Scientist: The surface our nanobody covers is a mostly helical patch on a bacterial TPM domain-containing protein.

The target reads: MDPVRILRHLITGQSAIKRAFPPATLTVIEQAIAHSETLHGGEIVFAVEASLDLPLLLQNQIIRERAIDVFSLLRVWDTEHNNGVLIYLLMADHDVEIVADRGIHTKVDQTIWETACDTMKTTFRHGQFEQGVLAGIDLSTRVLQQFFPASTGKRKSELPDRPVVL

The starting binder reads: EVQLQESGGGLVQAGGSLRLSCAASGSISRYLSVGWYRQAPGKQREVVAVIFNTGITVYVDSVKGRFTISRDNAKNTVYLQMNSLKPEDTAVYYCNVLSISPDYSEEWGKGTLVTVSS

Folding the sequences together gives this model.
């Protein structure tokens, strides 16, 4: 149990999200996800959460475990080809996880996702939250194009493009 | 629209090195990222390395530690230094630029062949 981490989560609230992701930034991210999905058959969801609840902190929940819970909560699995990707940001830790569904996970080396997360964290530490999220979407786009190329016809979005603020 | 031209491919022995160049006809700084891809015979084109406009780099595991992507914005050129080459690195290598904000833009080069003999 890390008392510094617990305190940080207790004092990190929605104002941290509002400063990092003002409405204009959320709109840019939504548009970037929509543009990305014209290039591939996959689905990208971005979610940001300020901090973990106290019970999770007392259980020493790590970001990966929370990201998997959020993946389930937001039904990112609910796609025809199991090709959803969650980008999850935990503000209190300045930490990010990328969770890819079965249709992607079995095909893609997980170290690319780990490197993408490190890239985003470095960008977040410089206060560049919009740029960091756009980098995550960019890399997800490049990976999804490989395995789920866009069809020549219109495709129906299976998951919402709008960022989720938890 | 930017046009991309790869160069530096060729035949090399296993364990050898090559440096690929991707020259752009205009500024690449407006793109979020530049990527190197490869396509081996009978396989899908796969991403190999990406460099972001921040300078941060991403590599697939199979090339990490052996390949280095870099950029020279003054020359509008991106490089891929490939060391300790293996026969499985044999492929046509493509560069591309991508922007997803404010507008979507993607441009591909024509590719350069790299052959690694055992």
């Amino acid at each position: 149990m890390d008392p510094v981490r617990i305190l940080r989560h207790l004092i990190t609230g929605q104002s941290a999200i509002k400063r990092a992701f003002p409405p204009a930034t959320l709109t840019v991210i939504e548009q970037a996800i929509a543009h990305s999905e014209t290039l591939h058959g996959g689905e990208i969801v971005f979610a940001v959460e300020a901090s973990l609840d106290l019970p999770l902190l007392l259980q020493n929940q790590i970001i990966r475990e929370r990201a998997i819970d959020v993946f389930s909560l937001l039904r990112v699995w609910d796609t025809e080809h199991n090709n959803g990707v969650l980008i999850y940001l935990l503000m209190a830790d300045h930490d990010v996880e990328i969770v890819a569904d079965r249709g992607i996970h079995t095909k893609v080396d997980q170290t690319i996702w780990e490197t993408a997360c490190d890239t985003m964290k470095t960008t977040f530490r410089h206060g560049q939250f919009e740029q960091g999220v756009l980098a995550g979407i960019d890399l997800s786009t490049r990976v999804l194009q490989q395995f789920f190329p866009a069809s020549t016809g219109k495709r129906k979005s299976e998951l919402p493009d709008r960022p989720v603020v938890l | 629209e930017v046009q991309l031209q790869e160069s530096g491919g060729g035949l090399v022995q296993a364990g050898g090195s090559l440096r690929l160049s991707c020259a752009a006809s205009g500024s690449i700084s407006r793109y979020l990222s530049v990527g190197w891809y490869r396509q081996a015979p009978g396989k899908q084109r796969e991403v190999v390395a990406v460099i972001f406009n921040t300078g941060i780099t991403v590599y697939v595991d199979s090339v990490k530690g052996r390949f280095t992507i870099s950029r020279d914005n003054a020359k509008n050129t991106v490089y891929l230094q490939m060391n300790s080459l293996k026969p499985e690195d044999t492929a046509v290598y493509y560069c591309n630029v991508l922007s997803i904000s404010p507008d979507y833009s993607e441009e591909w080069g024509k590719g350069t062949l790299v052959t690694v003999s055992s």

How do they meet?

Colleague: Numbering each chain sequentially, with no antibody scheme, the target's Arg142 forms hydrogen bonds with binder Ser33, Tyr37 and Asn96. The binder's CDR2 lies against target Ala135, Asp138 and Leu139, while CDR3 reaches target His35 and Gln145. Every structure and outcome here is computed rather than measured.

Scientist: What does Y59I in the binder's CDR2 do?

Colleague: It ranks higher than the start and becomes the current lead. Neither tyrosine nor isoleucine keeps a steady contact with the target, so the contacts don't explain the gain.

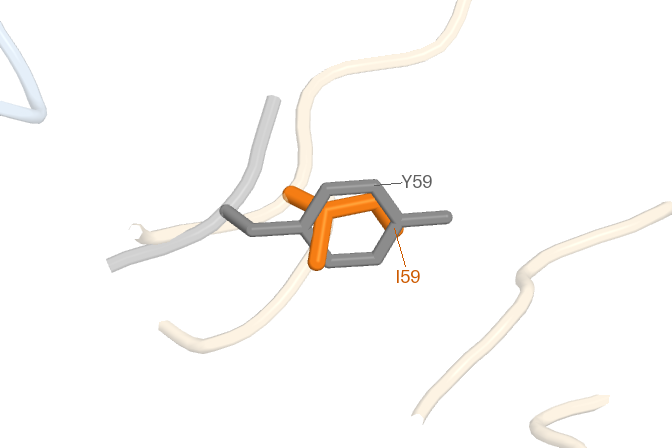
Y59I is shown with the old side chain gray and the new one orange; target residues, blue in close-ups, are too distant to appear. In every panel, a dashed line is a polar contact in that particular model; only those that persist from model to model count as bonds in the text.

Scientist: And adding T54N+Y104D?

Colleague: That mutant comes out ahead in the prediction, and both edits carry forward. In CDR2, Asn54 rests against target Gln131, which threonine only grazes. In CDR3, Asp104 gives up tyrosine's packing against target His35 and Leu39, and the backbone hydrogen bond to His35 from binder Ile100 gives way to one from Ser99. The longer amide at 54 may suit Gln131, but neither edit is tested alone.

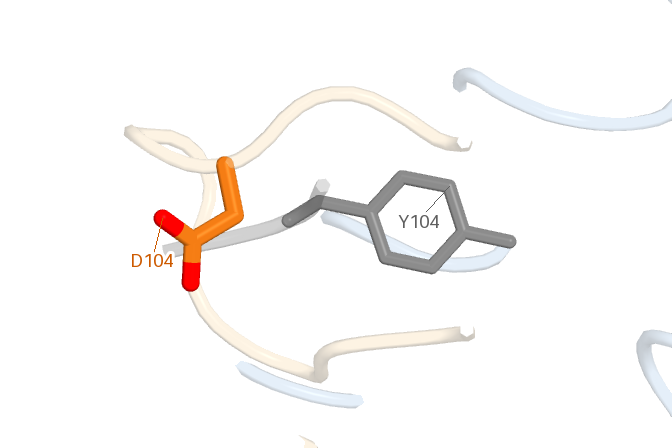
Y104D is shown with the old binder laid onto the new pose and no target residue close enough to draw.

Scientist: What about N54T+E106Q?

Colleague: It ranks far lower than the current lead, with no reliable placement on the target. It shortens the side chain beside target Gln131 and neutralizes CDR3's Glu106, which hydrogen bonds to target Gln145. Since the starting binder docks with Thr54, I suspect the lost carboxylate matters more.

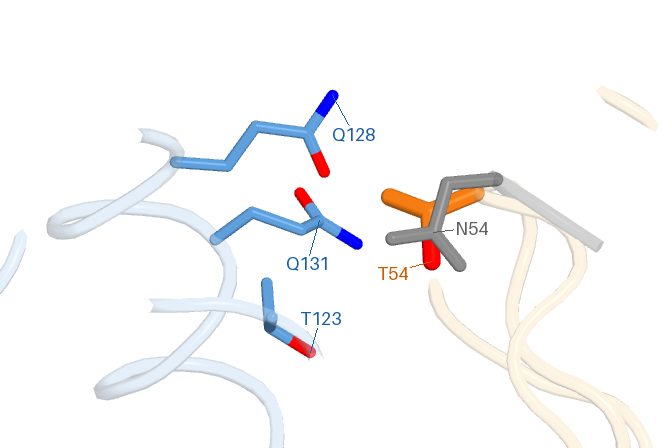
N54T is overlaid on the earlier pose beside target Thr123, Gln128 and Gln131.

Scientist: How does R30G+D104Y+E106D fare?

Colleague: It is expected to be a much weaker binder. Position 30 in CDR1 has no lasting contact either way, and Tyr104, like the aspartate, only brushes target His35. Asp106 keeps the charge but sits against target Leu39 instead of bonding to Gln145. It may simply be too short, though the other edits could contribute.

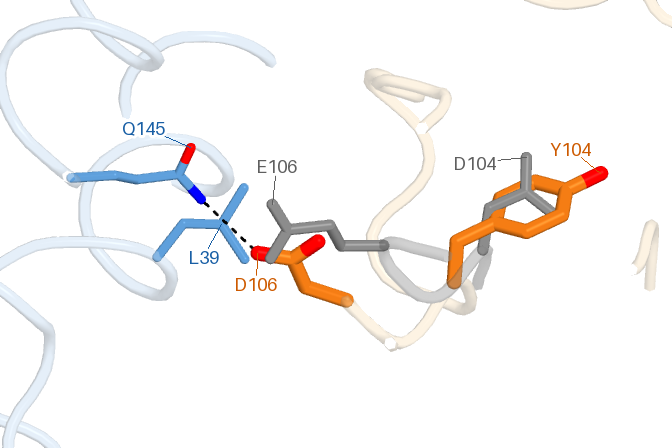
E106D and D104Y appear with target Leu39 and Gln145.

Scientist: And N54D+N96S+S101L?

Colleague: This one falls far behind in the prediction and finds no convincing fit. In the current lead, binder Asn54 meets target Gln131, while CDR3 hydrogen bonds to target Arg142 through Asn96 and to target His35 through the Ser101 backbone. Serine at 96 might not reach the arginine, but the new charge and bulk elsewhere are also suspects.

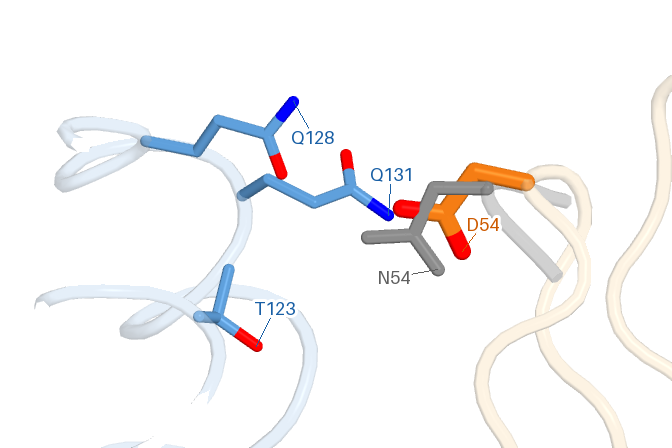
N54D is superposed on the earlier pose near target Thr123, Gln128 and Gln131.

Scientist: What happens with V58M alone?

Colleague: It is predicted to be very harmful. CDR2's Val58 nestles against target Thr115 and Leu139. Methionine keeps those and adds Ala116 and Thr119, but binder Asn53 loses its hydrogen bond to target Gln131. The longer side chain may nudge the loop out of position even as it touches more surface.

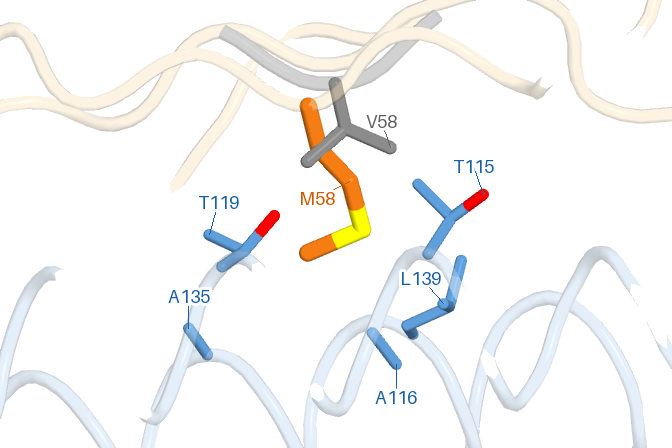
V58M is shown among target Thr115, Ala116, Thr119, Ala135 and Leu139.

Scientist: And E106P?

Colleague: It ranks far lower, and its position on the target is uncertain. Proline cannot reproduce the glutamate's hydrogen bond to target Gln145, and its ring may also distort the backbone at the end of CDR3.

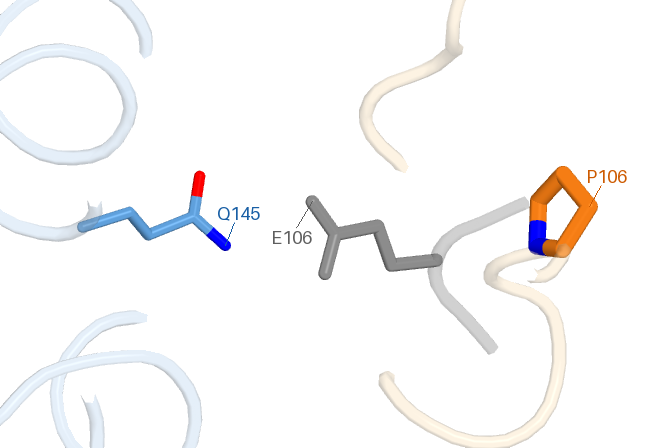
E106P is laid onto the earlier pose next to target Gln145.

Scientist: What does F52L+P102D give?

Colleague: It comes out behind in the prediction. CDR2's Phe52 covers target Ala135, Asp138 and Leu139, whereas leucine meets Leu134 and Ala135. In CDR3, Asp102 hydrogen bonds to target His35, which proline only skims. New framework contacts appear, but others go, including binder Asn53's bond to target Gln131. Perhaps the broad aromatic ring seats CDR2 in a way these gains cannot replace.

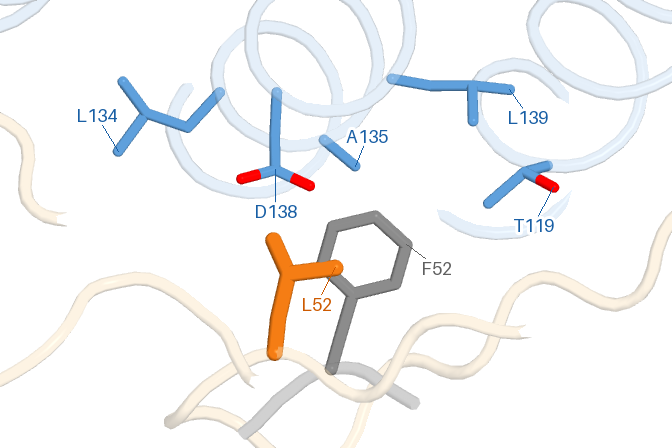
F52L appears with target Thr119, Leu134, Ala135, Asp138 and Leu139.

Scientist: How about L98I?

Colleague: A much weaker binder is expected, with no dependable docking. CDR3's Leu98 fits against target Asp138, Thr141 and Arg142. Isoleucine is the same size and similarly hydrophobic but branches nearer the backbone, which suggests that shape matters here.

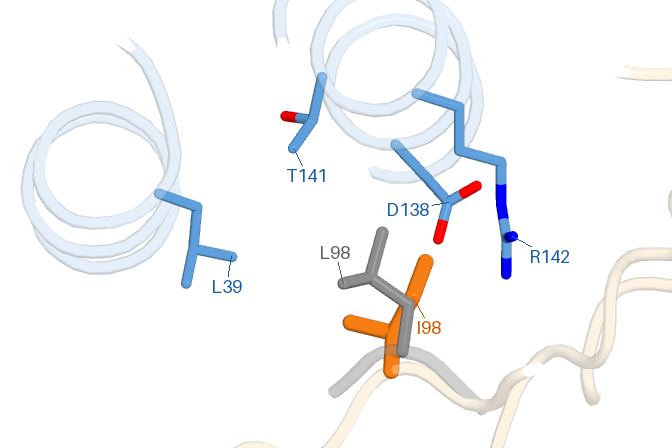
L98I is overlaid on the earlier pose with target Leu39, Asp138, Thr141 and Arg142.

Scientist: And L32W+G35R+N96R?

Colleague: Together they are predicted to be very harmful, leaving no trustworthy complex. CDR1's Leu32 lies against target Leu134 and Asp138, where tryptophan needs more room. Binder Gly35 grazes target Arg142 and Asn96 bonds to it, so arginines there would plausibly crowd and repel it. The effects cannot be separated.

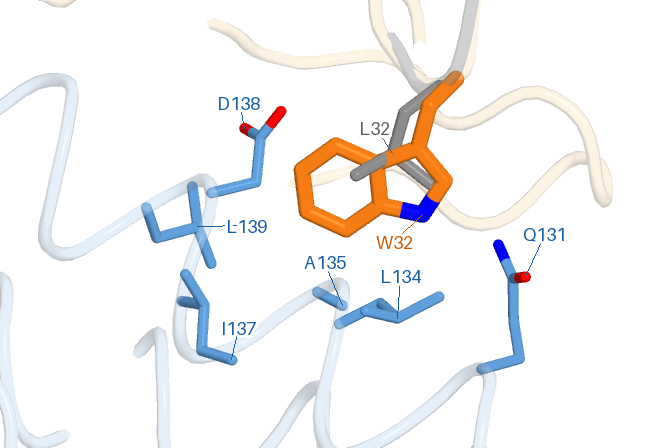
L32W is superposed on the earlier pose near target residues including Leu134, Ala135 and Asp138.

Scientist: What of S33D+V50T+I56L?

Colleague: That mutant ranks far lower and has no settled orientation. CDR1's Ser33 hydrogen bonds to target Asp138 and Arg142, so aspartate would put like charges together at Asp138. In CDR2, threonine adds polarity where Val50 meets target Leu139 and Arg142, while Ile56 only brushes target Thr119 and Thr123. I would suspect the first two edits most.

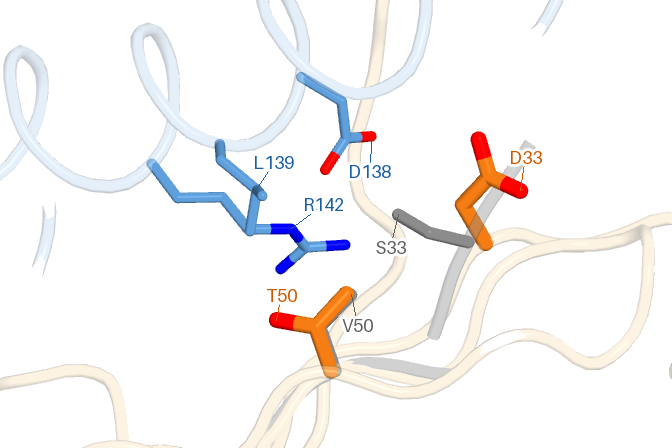
S33D and V50T are laid onto the earlier pose beside target Asp138, Leu139 and Arg142.

Scientist: And S101H?

Colleague: It is predicted to be harmless, ranking about level, so the current lead stays. The backbone hydrogen bond from binder Ser101 to target His35 fades to a light touch with histidine. That particular bond appears dispensable.

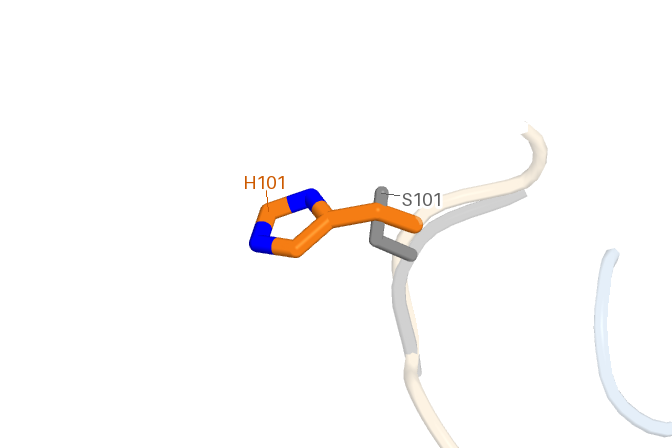
S101H is shown with no target residue near enough to draw.

Scientist: How does V34P+L98F do?

Colleague: It lands far behind in the prediction, without a credible binding arrangement. CDR1's Val34 hardly contacts target Arg142, but proline could disturb the backbone next to binder Ser33. Phenylalanine may also be too bulky for leucine's place against target Asp138, Thr141 and Arg142.

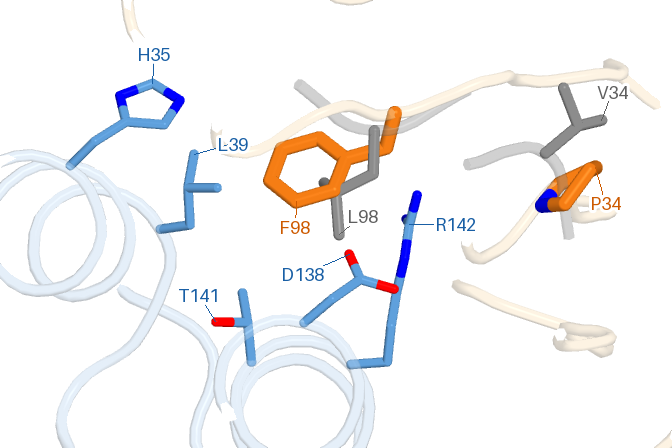
L98F and V34P appear with target His35, Leu39, Asp138, Thr141 and Arg142.

Scientist: And F52Y+N53Y in CDR2?

Colleague: This is expected to be a much weaker binder. Tyr52 gains hydrogen bonds to target Asp138 and the Ala135 backbone, but loses phenylalanine's contact with Leu139. Tyr53 drops asparagine's bond to target Gln131 and finds no steady partner. Either loss might outweigh the new bonds.

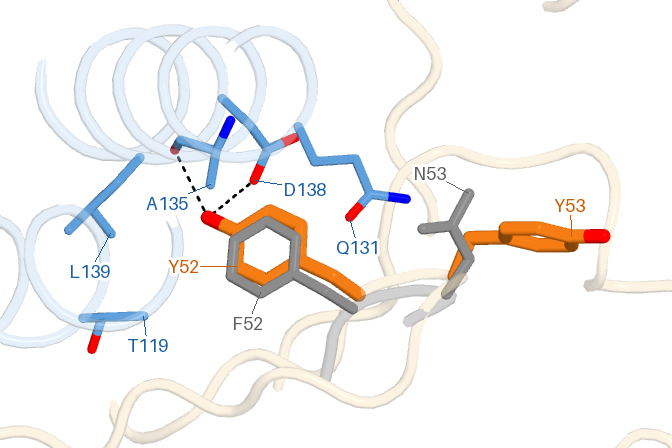
F52Y and N53Y are shown with target Thr119, Gln131, Ala135, Asp138 and Leu139.

Scientist: What about R30G+D103P+D104Y?

Colleague: It ranks higher and becomes the current lead, with all three edits kept. Binder positions 30 and 103 have no steady target contact before or after. Where Asp104 only grazes target His35, Tyr104 lies against His35 and Gln31 and hydrogen bonds to the latter. Binder Ile100 gains packing against target His35, Ser36 and Ile137, although binder Ser99 loses its backbone bond to His35.

R30G and D104Y also occur in the far lower-ranked mutant with E106D, so context matters. Pro103 may shape CDR3 to present the tyrosine while Glu106 holds its place, but no mutant isolates that.

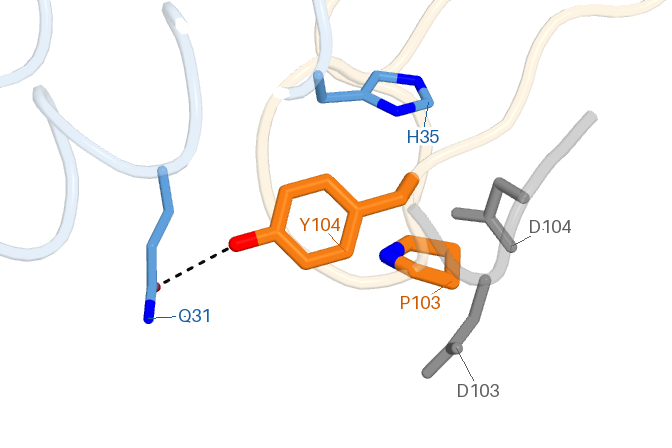
D104Y and D103P appear with target Gln31 and His35.

Scientist: From there, what does N54Q+Y104T do?

Colleague: The pair is predicted to be very harmful. Binder Asn54 now hydrogen bonds to target Gln131, and the longer glutamine scarcely touches it. Thr104 bonds to target His35 and meets Leu39 but leaves Gln31, while binder Ile100 loses packing against target His35 and Leu134. A poorer fit in either loop could be responsible.

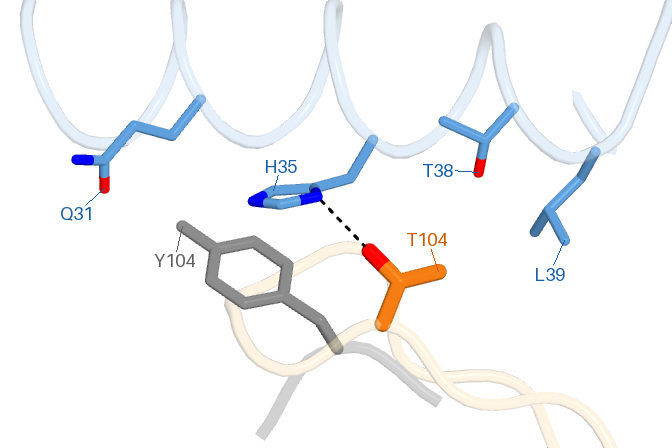
Y104T is shown beside target Gln31, His35, Thr38 and Leu39.

Scientist: And Y104L by itself?

Colleague: It ranks far lower, with no reliable docking. Leucine has neither the hydroxyl to bond with target Gln31 nor a flat ring to lay against target His35. Hydrophobicity alone seems insufficient in this version of the loop, even though an earlier lead manages with aspartate.

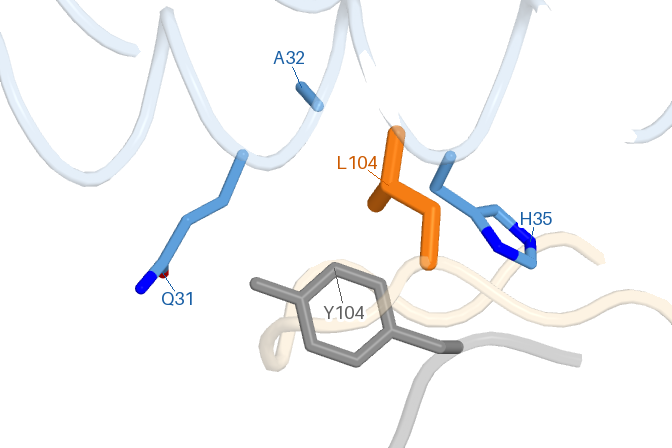
Y104L appears with target Gln31, Ala32 and His35.

Scientist: How about V58S+S99N+E106S?

Colleague: It comes out far behind in the prediction and cannot be placed with confidence. Serine is small and polar where Val58 meets target Thr115, Thr119 and Leu139, and probably too short to replace Glu106 at target Gln145. CDR3's Ser99 only skims target His35, so the part played by asparagine is unclear.

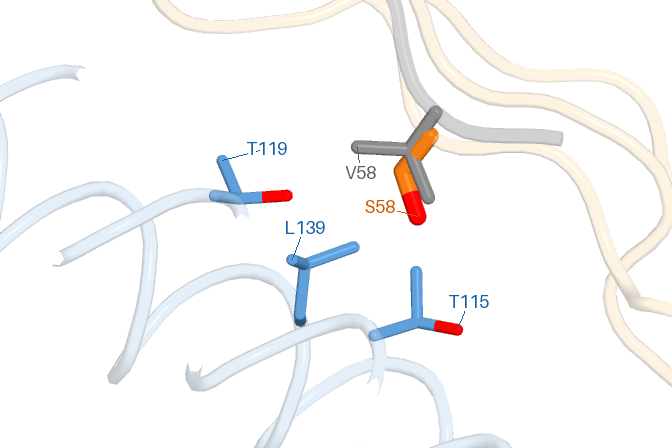
V58S is overlaid on the earlier pose near target Thr115, Thr119 and Leu139.

Scientist: Which design is best overall?

Colleague: The one carrying R30G+T54N+Y59I+D103P, with position 104 back at its original tyrosine. It ranks far higher than the start, and its predicted interface is confident.

Its sequence is: EVQLQESGGGLVQAGGSLRLSCAASGSISGYLSVGWYRQAPGKQREVVAVIFNNGITVIVDSVKGRFTISRDNAKNTVYLQMNSLKPEDTAVYYCNVLSISPPYSEEWGKGTLVTVSS

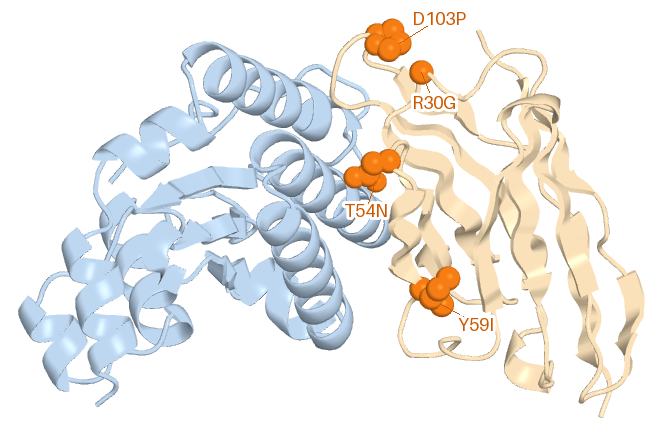
The whole final complex shows the target in pale blue, the binder in pale orange and the side chains that differ from the start as orange spheres.

Scientist: So what does this target want from a binder?

Colleague: The predictions favor neutral hydrogen-bonding partners around target Arg142, supplied by binder Ser33, Tyr37 and Asn96, with Ser33 also serving target Asp138. Around them they favor closely fitted hydrophobic side chains on the binder: Leu32, Val50, aromatic Phe52, compact Val58, Leu98, and Ile100, which spans the helices bearing target His35 and Leu134.

Toward the edges, they favor side chains of the right reach: binder Asn54 for target Gln131, binder Glu106 for target Gln145, and binder Tyr104, alongside Pro103, for target Gln31 and His35. Binder position 101 tolerates histidine, and Ile59 shows that an edit without direct contact can help the prediction.

Single edits argue against methionine at 58, isoleucine at 98, leucine at 104 and proline at 106. Combined edits suggest, less firmly, avoiding new charge or bulk near target Asp138 and Arg142, and avoiding a shorter or neutral side chain at binder position 106. Extra contacts alone do not earn a higher rank, so judge each against the fit it displaces.